The binder, an antibody Fv, covers a patch of short strands and loops on the bacterial large ribosomal subunit protein bL27, where hydrophobic side chains and glycines lie among basic residues.

Target: MLLQLQIQLFASKKGAGSTRNGRDSHSKRLGAKLSDGQFAKAGAIIYRQRGTKIHPGFNVGRGGDDTLFAKMSGIIKFEKKHGRKKVSVYLQ

Starting design: VH: QVQLVQSGAEVKKPGASVKVSCKASGYTFTNSFMHWVRQAPGQGLEWMGTIYPDDGQTNYAQKFQGRVSMTRDTSTSTVYMELSSLRYEDTAVYYCARQGVTLDKRLDRFIMKGLDYWGQGTLVTVSS VL: QSVLTQPASVSGSPGQSITISCTGTSSDVRYLDSVSWYQQHPGKAPKLMIYEVSKRPSGVSSRFSGSKSGNTASLTISGLQAEDEADYYCFSYASSNSLVFGGGTKLTVL

Co-folded model of the target and the binder:
């Protein structure tokens, strides 16, 4: 598990900025909502996208608008296999 | 209204395979998980695995790994469970069960409900 | 967590309250955050009574409530009625990628 050290970096930088543009009341803001190594609660949105830039991996579901979400609580892992990006959630 | 309609009862010999179908209606097939659960006579419920119909991804209980295959056909809104190398102890009622998933836009998260709708069950009898 | 333990049976009289426990073996109590409870009458498919510990689906009587403390989830039935006589199962995560039912509890209404 390469990824546990990244929890600290994510917590300090990425979560706070995404809520500033709240005038658009729907899930139109794209990109990562949670990052590599972060804990996700079951149902939490991980990545918003149009199309499958990131593919669902282990314990990750895809909504009708290609939004990726955690099927279960656990630790997020972004990875690249066979030229494709994917995100998984592992129970720890 | 949500309905899950399963294929009819089956009688199989040891060593054979069985494939049970579950046709879904009344909701968006690709937006929910489908589980398979069995119950041997006089016994409790046993989770076998889950399929996500949108992408066909599966998770199987370890006990069934290597013997179970879950698939879906999105054009007919149908999931399938195939159990191979049947044994006498595989005699059971097999249920499909939907796990509802909804997006709560206010909380900006998906709400994963329990197994809120069940098929009528399919009796599979394994006998000589 | 690999096993959810329920008592084999519980009983109560009409009008009383009873509680059915569901205890996991894992020290990670988060596995029970998604616990759900099912009622099954003989010859029928199970019915969802509680999900996410304490949430009640539409159409389920408010006599049914759920709670969790540590690695134990509980289903409480108040105002016990004859039709509550059934088997009850908890269902939650056993480990990564795996779900499990508890062994089931037969409720008898005396």
């Amino acid at each position: 598990m390469l990824l546990q050290l990244q929890i600290q970096l994510f917590a300090s930088k990425k979560g706070a900025g995404s809520t500033r543009n709240g005038r658009d009341s729907h899930s139109k803001r794209l990109g990562a909502k949670l990052s590599d190594g972060q804990f996700a609660k079951a149902g939490a949105i991980i990545y918003r996208q149009r199309g499958t830039k990131i593919h669902p991996g282990f314990n990750v579901g895809r909504g009708g608008d290609d939004t990726l979400f955690a099927k279960m609580s656990g630790i997020i892992k972004f990875e690249k296999k066979h030229g494709r990006k994917k995100v998984s959630v592992y129970l720890q | 209204q949500v309905q899950l309609v399963q294929s009819g009862a089956e009688v199989k010999k040891p060593g054979a395979s069985v494939k049970v179908s579950c046709k879904a209606s009344g909701y968006t097939f690709t937006n929910s998980f489908m589980h398979w659960v069995r119950q041997a006579p006089g016994q409790g419920l046993e989770w076998m695995g889950t399929i996500y119909p949108d992408d066909g991804q599966t998770n199987y209980a370890q006990k069934f790994q290597g013997r179970v295959s879950m698939t879906r056909d999105t054009s007919t809104s149908t999931v399938y469970m195939e159990l191979s190398s049947l044994r006498y102890e595989d005699t059971a009622v097999y249920y499909c069960a939907r796990q509802g998933v909804t997006l709560d836009k206010r909380l900006d998260r998906f709400i994963m409900k329990g197994l809120d709708y069940w098929g009528q069950g399919t009796l599979v009898t394994v006998s000589s | 967590q690999s096993v959810l333990t329920q008592p084999a049976s519980v009983s109560g009289s009409p009008g009383q309250s009873i509680t059915i426990s569901c205890t996991g073996t894992s020290s990670d109590v988060r596995y029970l955050d998604s616990v759900s409870w099912y009622q099954q009458h003989p010859g029928k498919a199970p019915k969802l009574m509680i999900y996410e510990v304490s949430k009640r689906p539409s159409g389920v009587s408010s006599r049914f409530s759920g709670s969790k403390s540590g690695n134990t989830a509980s289903l409480t039935i108040s105002g016990l009625q004859a039709e509550d006589e059934a088997d009850y199962y908890c269902f939650s995560y056993a480990s990564s990628n795996s779900l499990v039912f508890g062994g089931g509890t037969k409720l008898t209404v005396l």

Structures and binding outcomes alike are computed, and none has been tested by experiment. Numbering is sequential along each chain. Binder residues are marked VH or VL, and unmarked residues are the target's. Each candidate is compared with the parent sequence, the best design up to that point.

VH F33R/Y52S replaces two aromatics that rest against K71, with VH Y52 also touching G61 and hydrogen-bonding to the R62 backbone. Predicted binding favors the parent sequence. The candidate has no reliable pose. Lost ring packing and a positive charge beside K71 could both contribute.

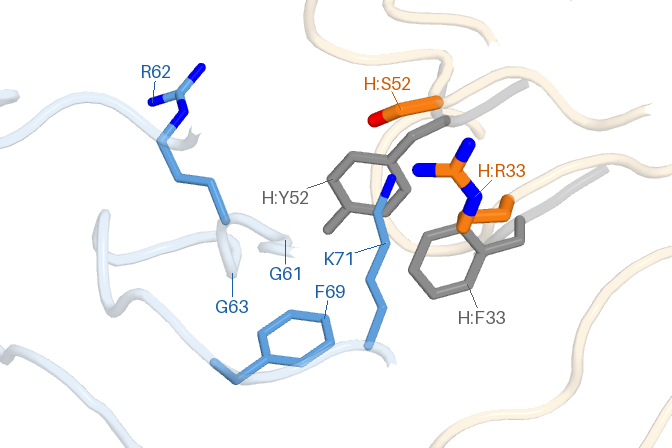
VH F33R/Y52S near G61, R62 and K71, with old side chains gray, new ones orange and target residues blue. The close-ups each come from a single predicted structure, whose polar contacts are dashed; the text counts only contacts that most of the models share.

VH D55Q/VL R30F changes an aspartate that grazes P56 and an arginine lying against F39. Following these mutations, the binder is predicted to bind less tightly. Its placement is uncertain, and the old contacts do not reveal which change is responsible.

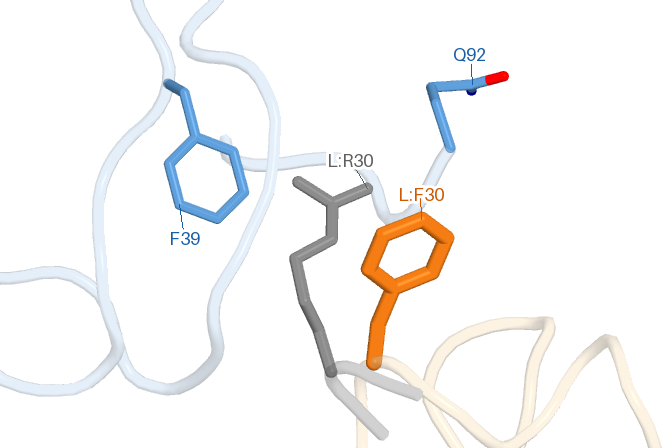
VL R30F beside F39 and Q92.

VH F110W/VL Y93L alters two aromatics. In CDR-H3, VH F110 packs against G43, I45, G63, T67 and F69 and makes a backbone hydrogen bond with G43. VL Y93 touches M72 and bonds to the K71 backbone. Modelled recognition is poorer, with no dependable pose. Tryptophan may be too bulky, and leucine lacks tyrosine's hydroxyl.

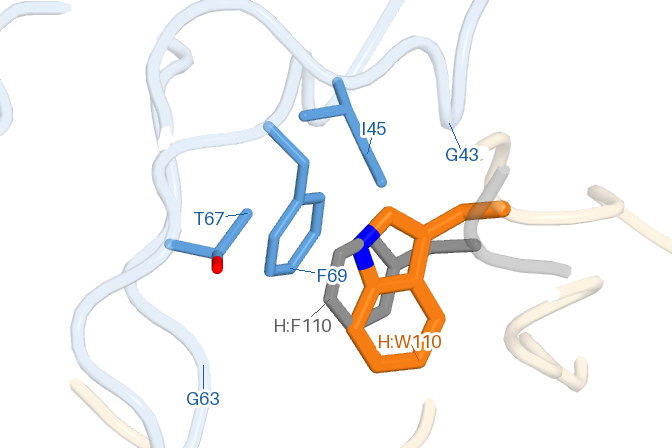
VH F110W among G43, I45, G63, T67 and F69.

VH F110L/M112K changes the same phenylalanine and a methionine that contacts A42 and K71. With both applied, predicted binding goes down and the pose is unresolved. Leucine may underfill the site, while lysine could be repelled by K71.

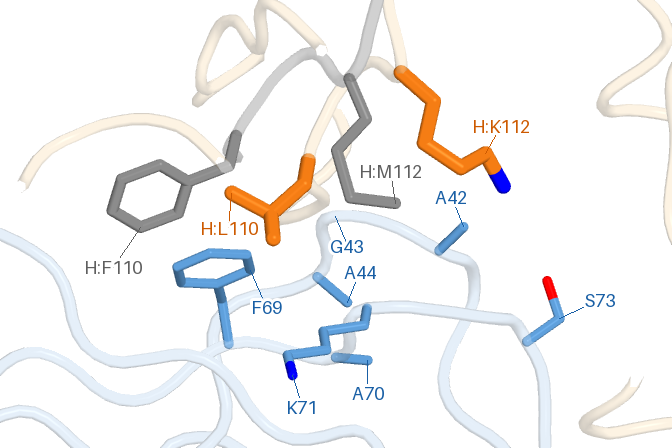
VH F110L/M112K near A42, G43, F69 and K71.

VH K113G/VL N97G removes a lysine with no stable contact and an asparagine hydrogen-bonded to N59. Introducing them raises predicted binding, and this becomes the parent sequence. VL G97 only brushes L91, and VL S96 loses that contact. However, VH Q57 now bonds to K71, VH N59 bonds to the target's N59, and VL Y31 reaches F39. The glycines may let the loops settle differently, though neither is tested alone.

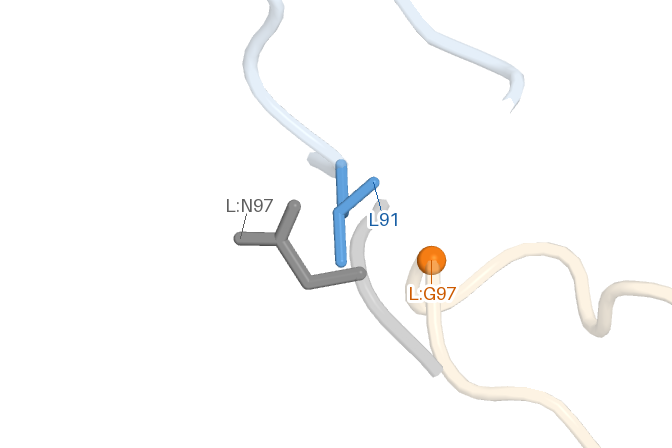
VL N97G next to L91.

VH L103F/F110P replaces a leucine that skims I45 and the phenylalanine lying on G43, I45 and F69. The parent sequence has a large predicted advantage, and no convincing pose emerges. Proline lacks both an aromatic ring and a backbone NH, so it could disrupt the packing and the G43 bond, although VH L103F may share the blame.

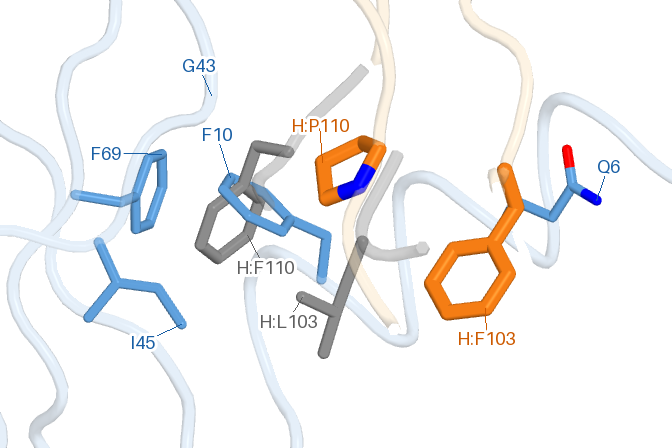
VH L103F/F110P near G43, I45 and F69.

VH Q57E changes the CDR-H2 glutamine that hydrogen-bonds to K71. The resulting binder is expected to bind more tightly, and the mutation is kept. Glutamate forms a salt bridge with K71, packs against F58 and bonds to the N59 backbone. A similar shape with a complementary charge plausibly explains the gain.

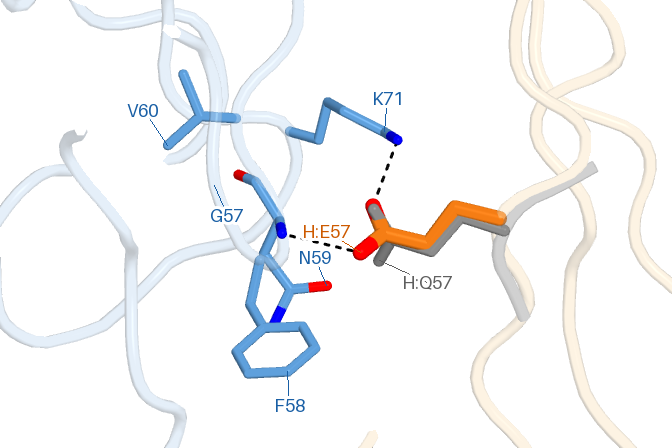
VH Q57E with F58, N59 and K71.

VH K105R/VL S34Y changes a lysine without a lasting contact and a serine at the fringe of K41, A42 and S73. Predicted recognition is better, and both carry forward. VL Y34 lies on A42 and bonds to its backbone. VH F33 and VH Y52 gain F69, and the latter regains its R62 backbone bond. VH R109 leaves the like-charged K41, while VL Y31 loses packing on F39 and S73. Since VH R105 sits unfavorably near R29 and R48, the tyrosine seems the likelier contributor, but it is not isolated.

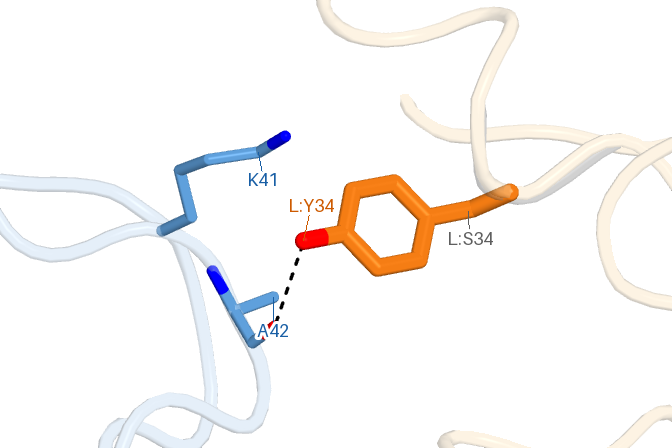
VL S34Y beside K41 and A42.

VH G100E/R106E alters two CDR-H3 residues with no persistent target contact. When they are applied, predicted binding goes up, and this is the new parent sequence. Neither glutamate makes a steady contact, so contacts do not explain the gain. A more negative loop may suit this basic target.

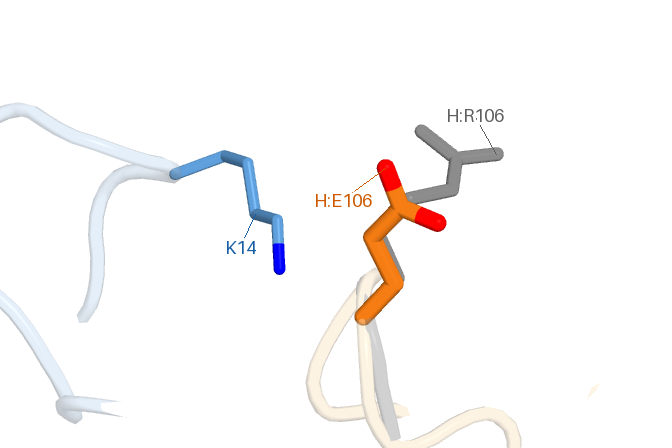
VH R106E with the target's K14.

VH F110Y adds a hydroxyl to the ring that contacts G43, I45, G63, T67 and F69. Introducing it lowers predicted binding. Tyrosine keeps the G43 backbone bond but loses G63 and T67. The VH L103 contact with I45 and the VL Y93 bond to K71 also go, although VH D108 gains a salt bridge with K33. The site apparently has little room for a polar tip.

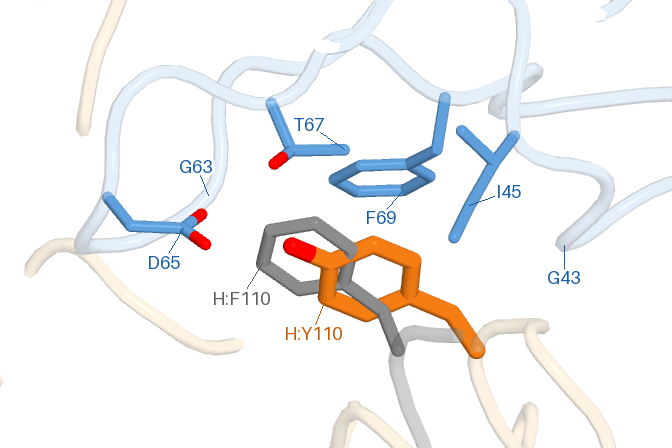
VH F110Y among G43, I45, G63, T67 and F69.

VH E57Q/VL R30F changes the glutamate engaging F58, N59 and K71 and the arginine on F39. Predicted binding is about level, so the parent sequence stays. Glutamine retains only the N59 backbone bond, and phenylalanine finds no steady partner. This salt bridge thus looks dispensable here, unless VL R30F compensates in a way the contacts do not show.

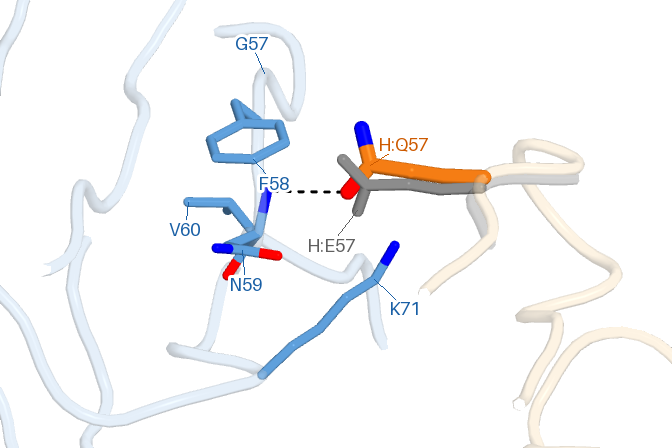
VH E57Q with F58, N59 and K71.

VH F33L/D54E replaces the ring on F69 and K71 and the aspartate salt-bridged to R62. Following these mutations, the binder is predicted to bind far less tightly. Glutamate keeps the bridge, but leucine hardly reaches K71 and the pose shifts. New contacts from VL S96 to Q92 and VL L99 to M72 accompany losses at I45, T67 and the K71 backbone. Either the missing ring or the longer acid could displace the binder.

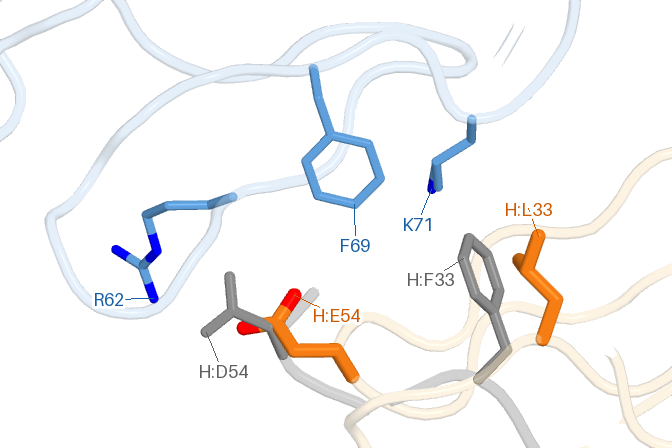
VH F33L/D54E near R62, F69 and K71.

VH D54K reverses the charge paired with R62. Modelled recognition is far poorer. Lysine merely lies against R62, and the binder shifts, losing the I45 contact of VH L103 and its bonds to the R62 and K71 backbones. Replacing attraction with repulsion is the likely cause.

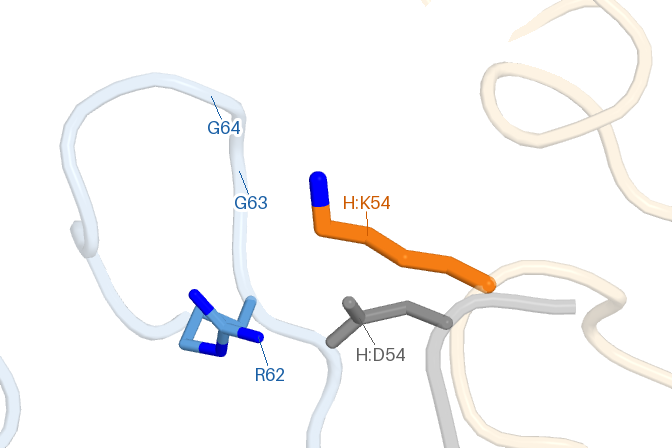
VH D54K beside R62, G63 and G64.

VH D54N/VL G97W neutralizes that aspartate and enlarges a glycine that grazes M72 and L91. With these applied, predicted binding falls. Tryptophan packs against F58, N59, M72, Y90 and L91 and bonds to the S73 backbone, and VL Y34 gains K41. Yet asparagine has no stable contact, VH Y52 leaves F69, and VL Y93 loses its K71 bond. The added packing may not repay the lost salt bridge, or may itself disturb its neighbors.

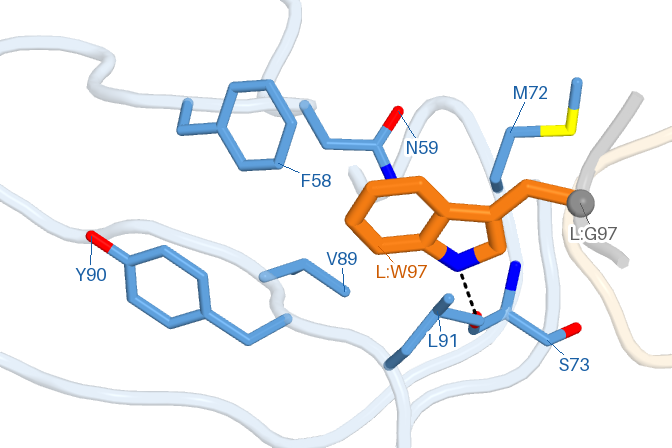
VL G97W among F58, N59, M72, S73, Y90 and L91.

VH F33Y/VL Y31G changes the ring on F69 and K71 and a tyrosine just touching S73. Introducing them sharply lowers predicted binding and leaves no trustworthy pose. The new hydroxyl may crowd the interface, or glycine may loosen CDR-L1.

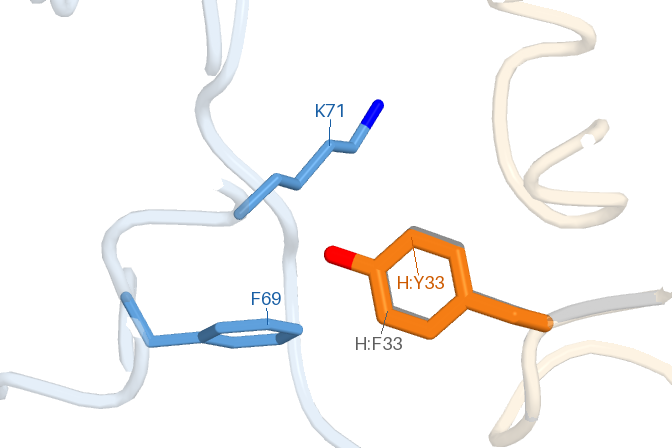
VH F33Y beside F69 and K71.

The best design is the candidate that adds VH G100E/R106E, carrying VH Q57E/G100E/K105R/R106E/K113G and VL S34Y/N97G in all. It is predicted to bind far better than the start, with a confidently modelled interface.

Final design: VH: QVQLVQSGAEVKKPGASVKVSCKASGYTFTNSFMHWVRQAPGQGLEWMGTIYPDDGETNYAQKFQGRVSMTRDTSTSTVYMELSSLRYEDTAVYYCARQEVTLDRELDRFIMGGLDYWGQGTLVTVSS VL: QSVLTQPASVSGSPGQSITISCTGTSSDVRYLDYVSWYQQHPGKAPKLMIYEVSKRPSGVSSRFSGSKSGNTASLTISGLQAEDEADYYCFSYASSGSLVFGGGTKLTVL

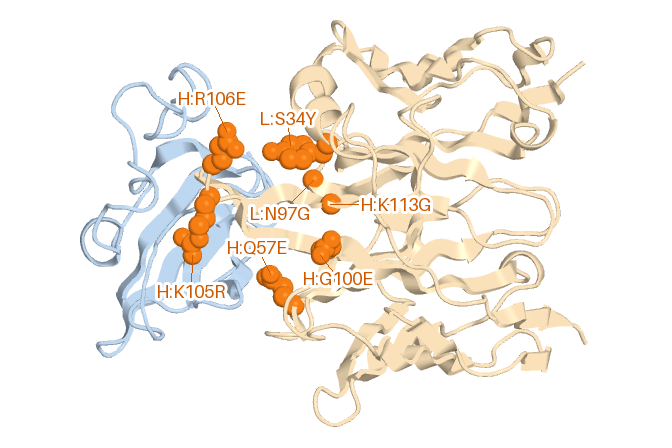
The final complex, with the target pale blue, the binder pale orange and side chains that differ from the start as orange spheres.

The predictions favor a hydrophobic center bordered by acids. Phenylalanine at VH 110 fits the site formed by G43, I45, G63, T67 and F69, while VH F33, VH Y52 and VH M112 also cover F69. Aspartate at VH 54 pairs with R62, and the acids at VH 55 and VH 57 meet K71, though glutamine may serve at the latter. VH D108 pairs with R48 and VL D33 with K41. Tyrosines at VL 34 and VL 93 combine packing with bonds to the target's backbone. The modelled results argue against a positive charge facing R62, a hydroxyl on the VH 110 ring, and trading established contacts for extra bulk. Every candidate altering VH F33, VH D54 or VH F110 fares worse, although only VH D54K and VH F110Y test those positions alone.